Mutating an antibody Fv against an actinomycete iron-sulfur protein

The target is a 2Fe-2S iron-sulfur cluster-binding protein from Actinomycetes: MGFGEVADGGFEVVLARSAHTVTVTPGESILDALEARGVDAPWMCRSGICGTCETAVIEGDPDHRDNVLSDAERAAGRSIMLCVSRSLSGRLVLDL

The starting Fv, with heavy (HC) and light (LC) chains each numbered sequentially, is: VH: EVQLVESGGGLVQPGGSLRLSCAASGFTLSRHAMSWVRQAPGKGLEWVSVIGIGGRTYYADSVKGRFTISRHNSKNTLYLQMNSLRAEDTAVYYCARKGHMTDVWGQGTTVTVSS VL: DIVMTQSPSFLSASVGDRVTITCRASQGIEDDVAWYQQKPGKAPKLLIYAASLNGSGVPSRFSGSGSGTEFTLTISSLQPEDFATYYCQQLDISNGATFGQGTKLEIK

Co-folded model of the target and the binder:
């Protein structure tokens, strides 16, 4: 059964300010992947409730898992909580 | 260097209004969630408000409906509009950018609400 | 809003002492707690985030622990510069991002 057309897995994050690309694996958050590469990103909680990790999305479709954004903001896809949210697209371009 | 500087505090009568400013330097204010925290004389810290990068705002119940947080991106400045001021709003008001690496806080600006 | 109750409100201790300050949340908040130090006339300074992780440049004598509803800040060996007021904060902005009332730590 596991048909691979829509993979539940990793995705790429492009850091617009540095032009670096970071792969986010299925078992880690965007925040975890950035920290593993020595990229300093804002955060205070890791639970999606404080808003400190909110980051602008330049391109791509976030998979929102936060408790901060409104429904309209989630639908617009213009920001993302790095600590909990993922991607519906194969890559995201973030203002980092 | 990263810096926040509050201004606009002063003496105001109950029922009055005041607008606080928080000028940011060394970083782009609109790329971060920004907050106000206050401290009444001899008392503890009290969270007041936060604005997210998309412009969504949250307020403490004690100020909801009376205070408005906002920002002006080209001026790199955060604001707190305070209306219907009460004696219990007397405090030093700090603006802050939170972060696990380094908190950035201003020096505070003093608001005194008294007859 | 989630209420954060600190104890003690006041603590007198000597240089070299080990001190513990506690903070209790009115409901479960996982590890969404920060601790701050504030000296008179100064803005607060972050000590601990995520209940147990030290902020940048914070000495290792400061440590945080706890989860759920009970949280502690421990200073393992007090130094002269540690006499200050300490605050916990729960970080959920939908529930008031509330501070504890503070603990003033003075020299004995």
């Amino acid at each position: 059964m596991g048909f691979g057309e829509v993979a539940d897995g990793g995705f790429e994050v492009v850091l617009a300010r540095s032009a670096h690309t970071v792969t986010v694996t299925p078992g880690e958050s965007i925040l975890d992947a950035l920290e593993a590469r020595g990229v300093d990103a804002p955060w205070m909680c890791r639970s999606g409730i404080c808003g400190t990790c909110e980051t602008a999305v330049i391109e791509g479709d976030p998979d929102h898992r936060d408790n901060v954004l409104s429904d309209a903001e989630r639908a617009a896809g213009r920001s993302i909580m790095l600590c909990v949210s993922r991607s519906l697209s194969g890559r995201l371009v973030l203002d980092l | 260097e990263v810096q926040l500087v509050e201004s606009g505090g002063g003496l105001v009568q109950p029922g009055g209004s005041l607008r606080l400013s928080c000028a940011a330097s060394g970083f782009t204010l609109s790329r971060h969630a920004m907050s106000w925290v206050r401290q009444a004389p001899g008392k503890g810290l009290e969270w007041v408000s936060v604005i997210g990068i998309g412009g969504r705002t949250y307020y403490a119940d004690s100020v909801k409906g009376r205070f408005t947080i906002s920002r002006h991106n080209s001026k790199n400045t955060l604001y707190l509009q305070m209306n219907s001021l009460r004696a219990e709003d007397t405090a030093v008001y700090y603006c802050a950018r939170k972060g696990h690496m380094t908190d950035v806080w201003g020096q505070g600006t003093t608001v005194t609400v008294s007859s | 809003d989630i209420v954060m109750t600190q104890s003690p409100s006041f603590l007198s201790a000597s240089v070299g002492d080990r001190v513990t300050i506690t903070c209790r949340a009115s409901q479960g908040i996982e590890d969404d707690v920060a601790w701050y130090q504030q000296k008179p006339g100064k803005a607060p300074k972050l000590l601990i985030y995520a209940a147990s992780l030290n902020g940048s440049g914070v000495p290792s004598r400061f440590s945080g622990s706890g989860s759920g509803t009970e949280f502690t800040l421990t200073i393992s060996s007090l130094q002269p510069e540690d006499f200050a007021t300490y605050y916990c904060q729960q970080l959920d902005i939908s529930n008031g991002a509330t501070f504890g009332q503070g603990t003033k730590l003075e020299i004995k």

All structures, and all verdicts on whether a mutation helps binding, come from computation rather than measurement.

The first round tests HC p.Arg56Ile in CDR-H2. The starting design has no reliable pose, so the arginine's contacts are unknown. Predicted binding is reduced. The variant is just as hard to place, leaving no structural explanation.

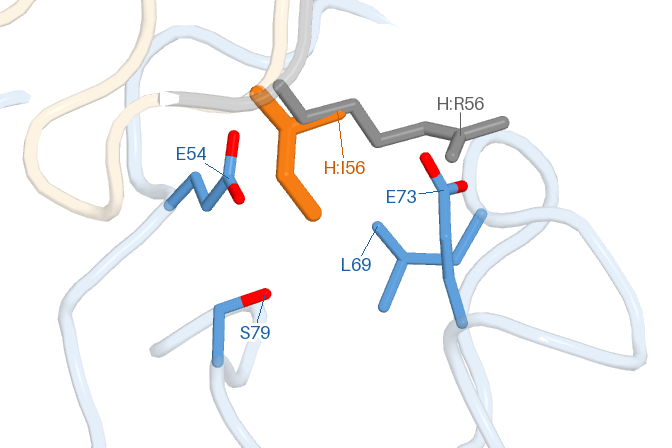
HC p.Arg56Ile near target Glu54 and Glu73, the old binder overlaid on the new pose, with the old side chain gray, the new orange and target residues blue. Only one of the repeated predictions is pictured each time, with dashes for its possible hydrogen bonds; some don't hold up in repeat predictions, and the text doesn't count them.

HC p.Gly52Asp adds a negative charge to the same loop, again with no known contacts. The mutation is computed to be unfavorable, and the pose stays uncertain.

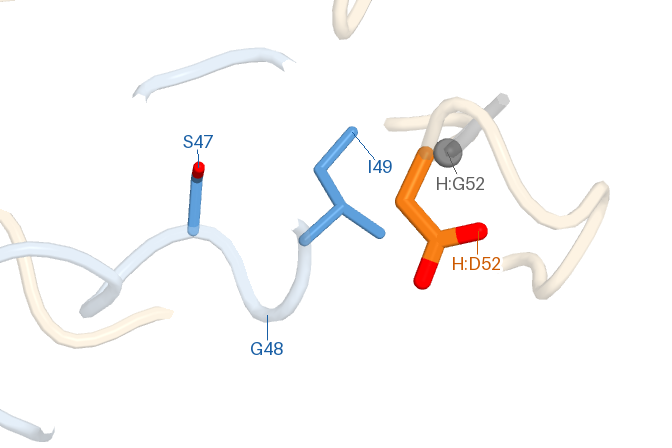
HC p.Gly52Asp near target Ser47, Gly48 and Ile49, the old binder overlaid on the new pose.

HC p.Gly99Arg/LC p.Asp32Phe enlarges residues in CDR-H3 and CDR-L1, neither with established partners. Predicted affinity is lower. No dependable pose emerges, and the two effects cannot be separated.

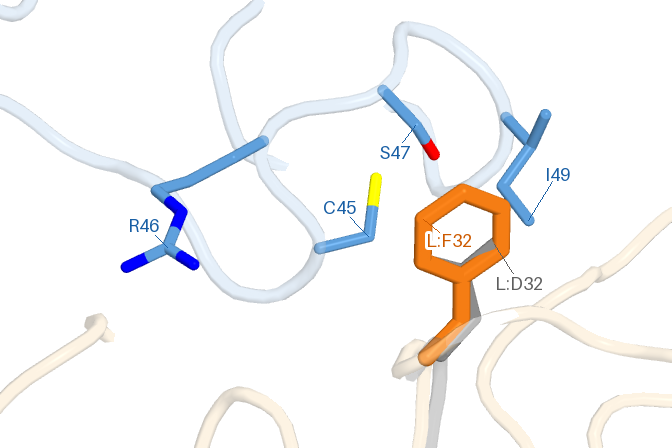
LC p.Asp32Phe with target Cys45, Arg46, Ser47 and Ile49.

Next, HC p.Arg31Pro/LC p.Leu91Ile alters CDR-H1 and CDR-L3, whose contacts are likewise undefined. Predicted binding is weaker, with no trustworthy structure to say why.

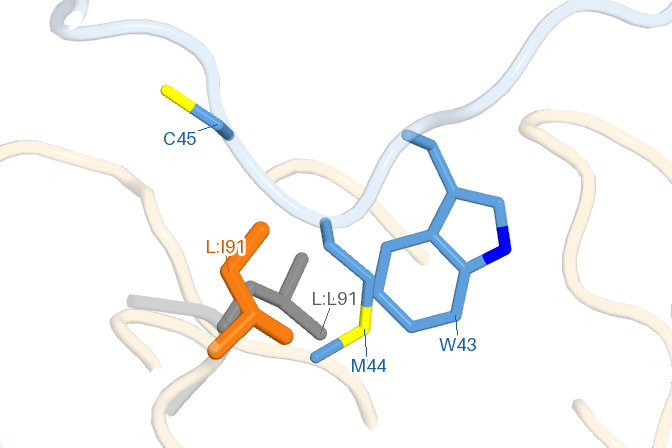
LC p.Leu91Ile near target Trp43, Met44 and Cys45, the old binder overlaid on the new pose.

Still working from the unplaced starting design, HC p.Tyr58Ile/p.Met101Gln changes CDR-H2 and CDR-H3. Predicted binding is improved, making this the best design so far. A pose now emerges, but HC Ile58 has no consistent target contact and HC Gln101 only grazes target Asp40, so direct contacts do not explain the gain.

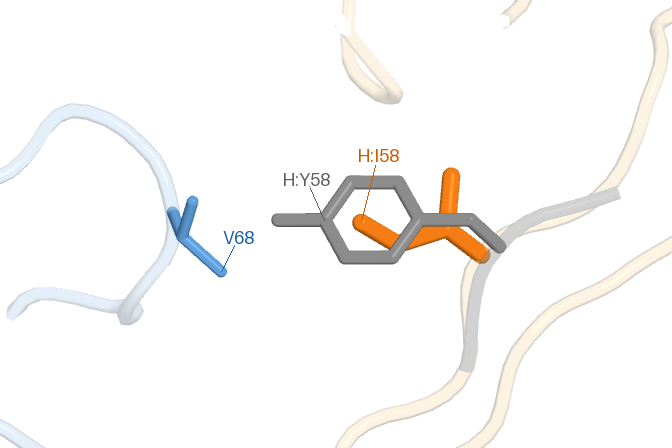
HC p.Tyr58Ile with target Val68.

In HC p.Ala33Leu/LC p.Ser94His, the alanine had skimmed target Gly51 and the serine had hydrogen-bonded to the backbone of target Asn67. Predicted affinity is higher, and both mutations are carried forward. HC Leu33 rests on Gly51, while LC His94 packs against target Val68 and bonds to its backbone. Either larger side chain may fill previously empty space.

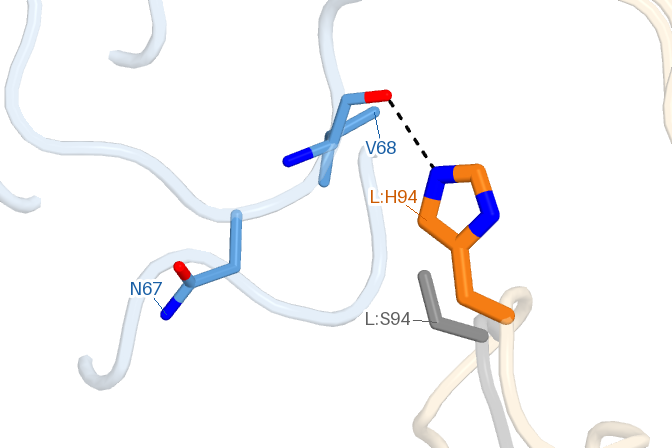
LC p.Ser94His with target Asn67 and Val68.

HC p.Arg56Met/LC p.Leu91Phe replaces an arginine salt-bridged to target Glu54 and Glu73 and a leucine lying against target Met44. Predicted binding is much weaker, and the pose becomes unreliable. Methionine cannot pair with the acids, and phenylalanine may crowd Met44; either could be responsible.

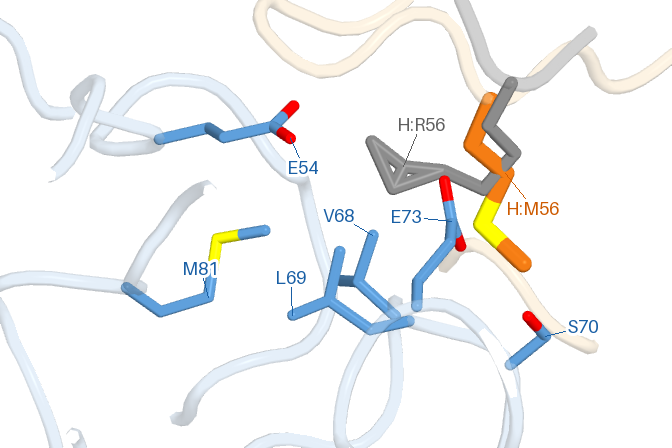
HC p.Arg56Met overlaid on the earlier design's pose, with target Glu54, Val68 and Glu73.

HC p.Ile53Ser changes a residue that makes a backbone hydrogen bond to target Glu54 and packs against Glu54, Thr55, Ala56 and Ser79. The result is computed to be strongly unfavorable. Serine bonds to the Glu54 backbone but gives up the packing, and LC Tyr49 loses target Met44. This strand apparently needs nonpolar cover.

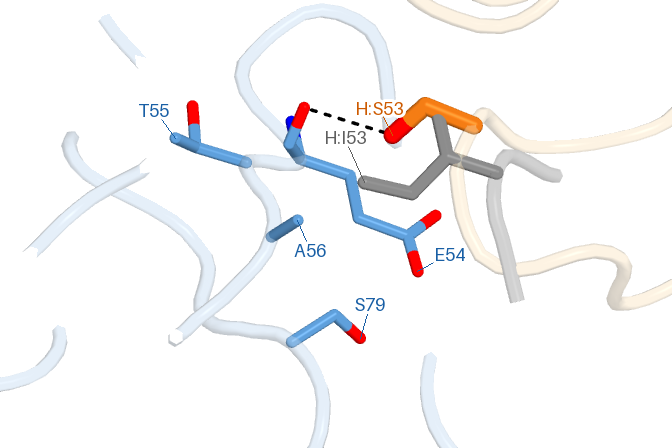
HC p.Ile53Ser with target Glu54, Thr55, Ala56 and Ser79.

With LC p.Asp32Leu, the outgoing aspartate hydrogen-bonds to target Ser47 and leans on Ile49. Predicted affinity is far lower. Leucine touches target Cys45, Ser47 and Ile49, but the Ser47 bond disappears, as does a backbone bond between LC Ile93 and Ile49. Its nonpolar bulk may push the loops out of register.

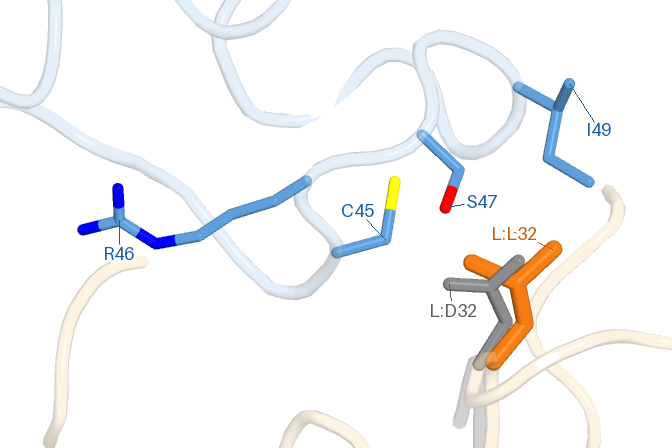
LC p.Asp32Leu with target Cys45, Ser47 and Ile49.

HC p.Gly52Arg/HC p.Ile53Val/LC p.Asp92Phe replaces a glycine barely reaching target Glu54, the isoleucine covering that strand, and an aspartate against target Ile49. Predicted binding is stronger, and all three are kept. HC Arg52 forms salt bridges with target Glu54 and Glu73 and packs on Val68. HC Val53 retains packing on Glu54, and LC Phe92 offers Ile49 a nonpolar partner. The charge pairing is a plausible contributor, though no mutation is isolated.

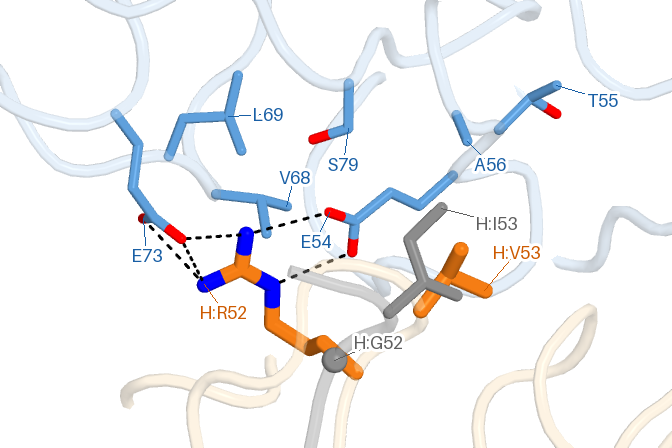
HC p.Gly52Arg/p.Ile53Val with target Glu54, Ala56, Val68 and Glu73.

HC p.Arg56Gly removes a side chain that now packs against and salt-bridges target Glu73. The mutation is computed to be favorable and joins the best design so far. Glycine hardly touches Glu73, while LC Ile93 gains contact with target Val68. With HC Arg52 serving both acids, a second arginine may be redundant or crowding. The earlier replacements at this position lacked that backup.

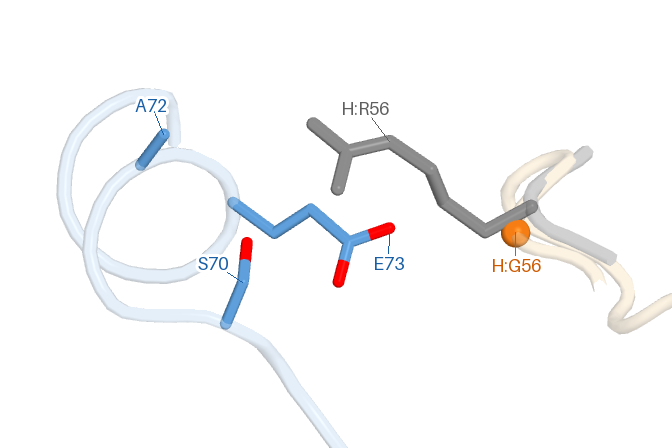
HC p.Arg56Gly with target Ser70, Ala72 and Glu73.

LC p.Asp32Asn neutralizes the aspartate that contacts target Ser47 and Ile49. Predicted binding is essentially unchanged, and the mutation is not adopted. Asparagine keeps both the hydrogen bond and the packing, suggesting that the charge matters little.

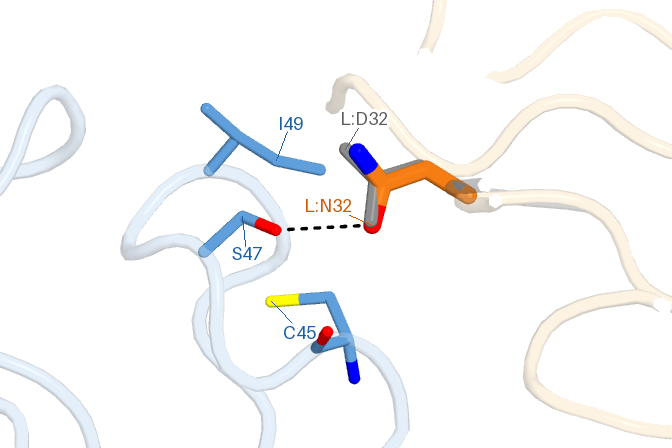
LC p.Asp32Asn with target Cys45, Ser47 and Ile49.

HC p.Leu33Gln/HC p.Val53Thr/LC p.His94Trp changes residues that lie, respectively, on target Gly51 and Thr52, on Glu54, and on Val68. Predicted binding is sharply reduced. The new residues hydrogen-bond to the backbones of target Cys50, Glu54 and Val68, but only the threonine preserves its packing. Polar bonds, which must compete with water, seem a poor exchange for close fit here.

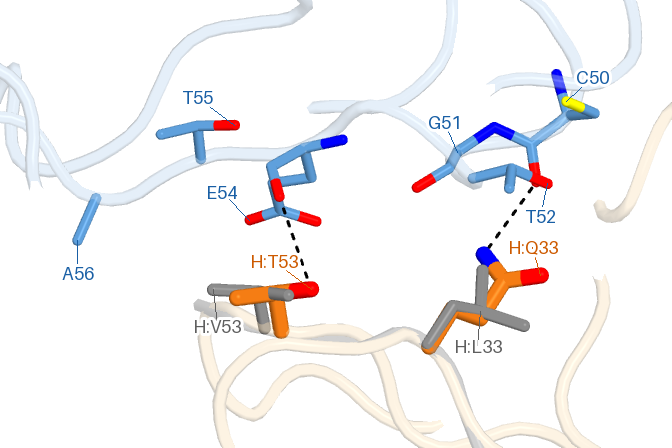
HC p.Leu33Gln/p.Val53Thr with target Cys50, Gly51, Thr52 and Glu54.

HC p.His100Ser/LC p.Leu53Trp centers on target Trp43. The histidine bonds to its backbone and packs against it and Met44, while the leucine only brushes it. Predicted affinity stays about level, so neither is kept. HC Ser100 retains the backbone-to-backbone bond but loses Met44, and LC Trp53 packs on Trp43. The changes may offset each other, or both may matter little.

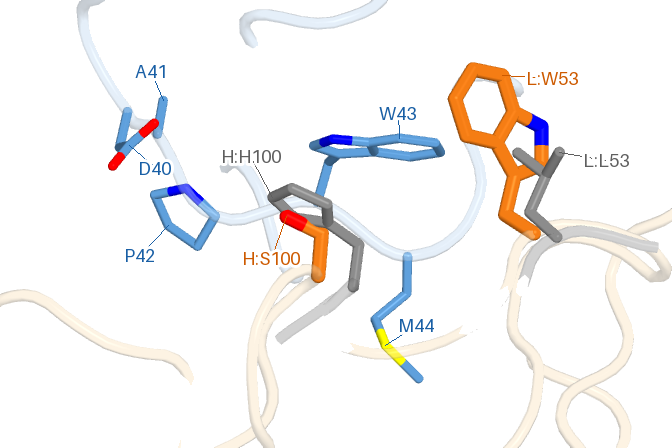
HC p.His100Ser/LC p.Leu53Trp with target Pro42, Trp43 and Met44.

LC p.Leu53Asn puts a polar residue at that same glancing contact with target Trp43. Predicted binding hardly moves, and leucine stays. Asparagine makes no lasting contact, so this CDR-L2 position appears peripheral.

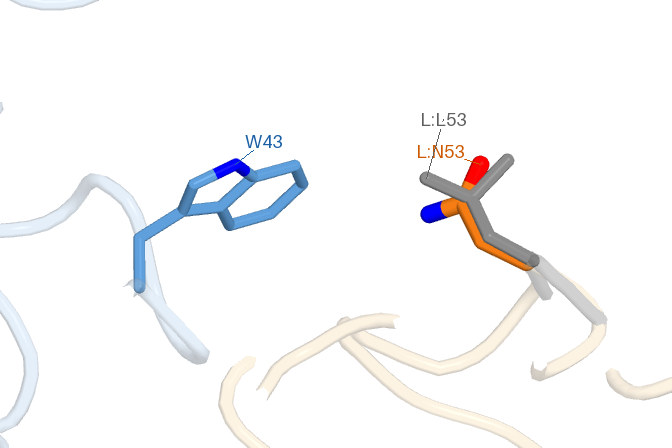
LC p.Leu53Asn with target Trp43.

LC p.Leu91Ala shortens the side chain resting on target Met44. Predicted affinity is lower. Alanine merely grazes target Cys45, Ile49 and Cys50, and HC His100 loses its Met44 packing and a bond to the Trp43 backbone. Since the variants with isoleucine and phenylalanine also fell back, albeit alongside other mutations, leucine's particular shape probably suits this spot.

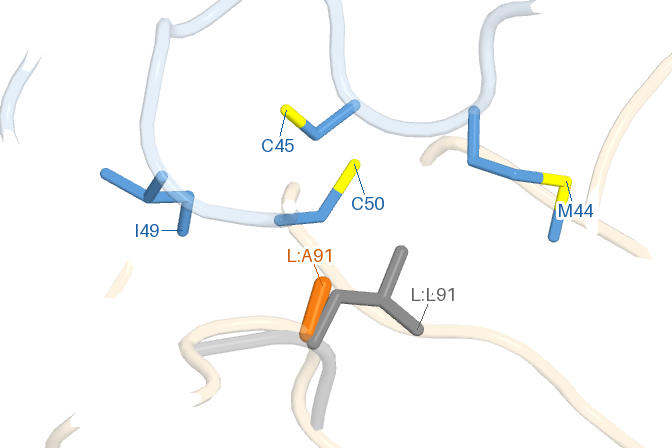
LC p.Leu91Ala with target Met44, Cys45, Ile49 and Cys50.

LC p.Ile29Leu/p.Asp32Ala/p.Ala97Tyr changes the aspartate on target Ser47 and Ile49, plus two residues without stable target contacts. Predicted binding is improved, and the set is carried forward. LC Tyr97 hydrogen-bonds to the backbone of target Cys50, LC Ala32 packs on Ile49, and LC Leu29 just reaches it. LC Glu30 gains contact with Ser47, and LC Asp31 with target Cys45 and the Arg46 backbone. Unlike leucine or phenylalanine, alanine at LC 32 may let the loop settle closer, though the credit cannot be divided.

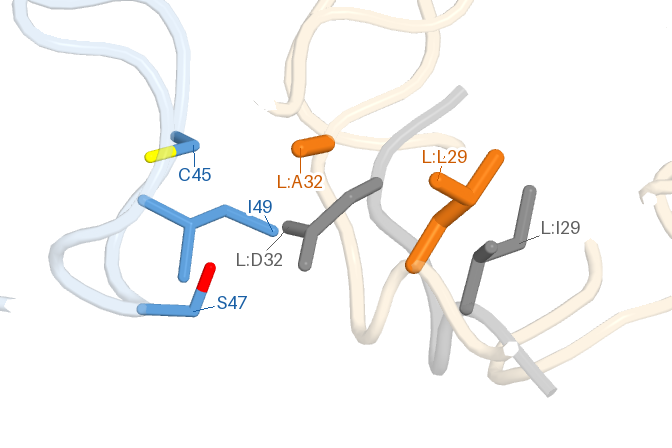
LC p.Ile29Leu/p.Asp32Ala with target Cys45, Ser47 and Ile49.

HC p.Leu33Gln/HC p.Arg52Lys/LC p.Tyr49Phe replaces the leucine on target Gly51 and Thr52, the arginine bridging Glu54 and Glu73, and a framework tyrosine on Trp43 and Met44. The combination is computed to be unfavorable and is dropped. LC Phe49 keeps the tyrosine's packing. HC Gln33 gains hydrogen bonds but loses Thr52, and HC Lys52 salt-bridges only Glu73. Arginine's broad guanidinium group may span the acids better, although glutamine could equally be the cause.

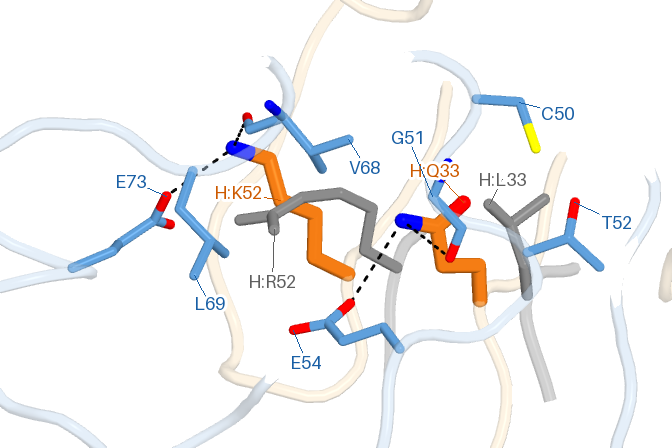
HC p.Leu33Gln/p.Arg52Lys with target Gly51, Thr52, Glu54 and Glu73.

The best design overall is the one that acquired LC p.Ile29Leu/p.Asp32Ala/p.Ala97Tyr. Its predicted binding is far stronger than at the start, and its interface is modelled with confidence: VH: EVQLVESGGGLVQPGGSLRLSCAASGFTLSRHLMSWVRQAPGKGLEWVSVIRVGGGTIYADSVKGRFTISRHNSKNTLYLQMNSLRAEDTAVYYCARKGHQTDVWGQGTTVTVSS VL: DIVMTQSPSFLSASVGDRVTITCRASQGLEDAVAWYQQKPGKAPKLLIYAASLNGSGVPSRFSGSGSGTEFTLTISSLQPEDFATYYCQQLFIHNGYTFGQGTKLEIK

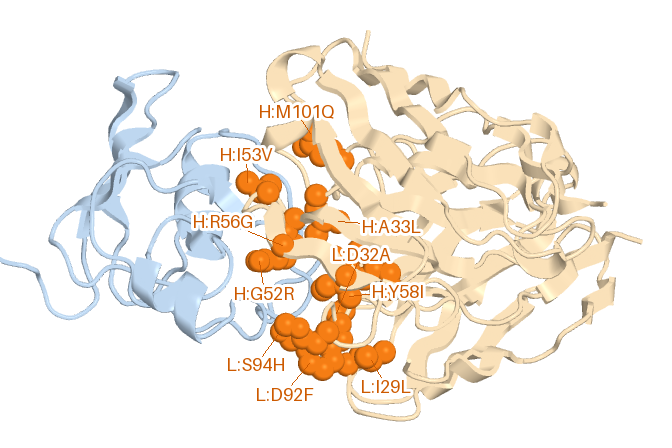
The final complex, with the target pale blue, the binder pale orange and side chains that differ from the start as orange spheres.

Against this target, the predictions favor a well-placed positive charge surrounded by close packing. Target Glu54 and Glu73 are best served by arginine at HC 52, after which glycine is preferred at HC 56. Nonpolar residues are favored nearby: leucine at HC 33 over target Gly51 and Thr52, and valine or isoleucine at HC 53 against Glu54.

Target Trp43 and Met44 take leucine at LC 91, an aromatic ring at LC 49 and a backbone bond from HC 100. Along the target loop from Cys45 to Cys50, the favored design places a small residue at LC 32, nonpolar side chains at LC 92 and 93, and hydrogen-bonding groups at LC 31 and 97. LC His94 both packs against and bonds to target Asn67 and Val68.

The predictions argue against bulky nonpolar residues at LC 32, reshaping LC Leu91, polar replacements at HC 33 and 53, and leaving the target's acidic pair without an arginine.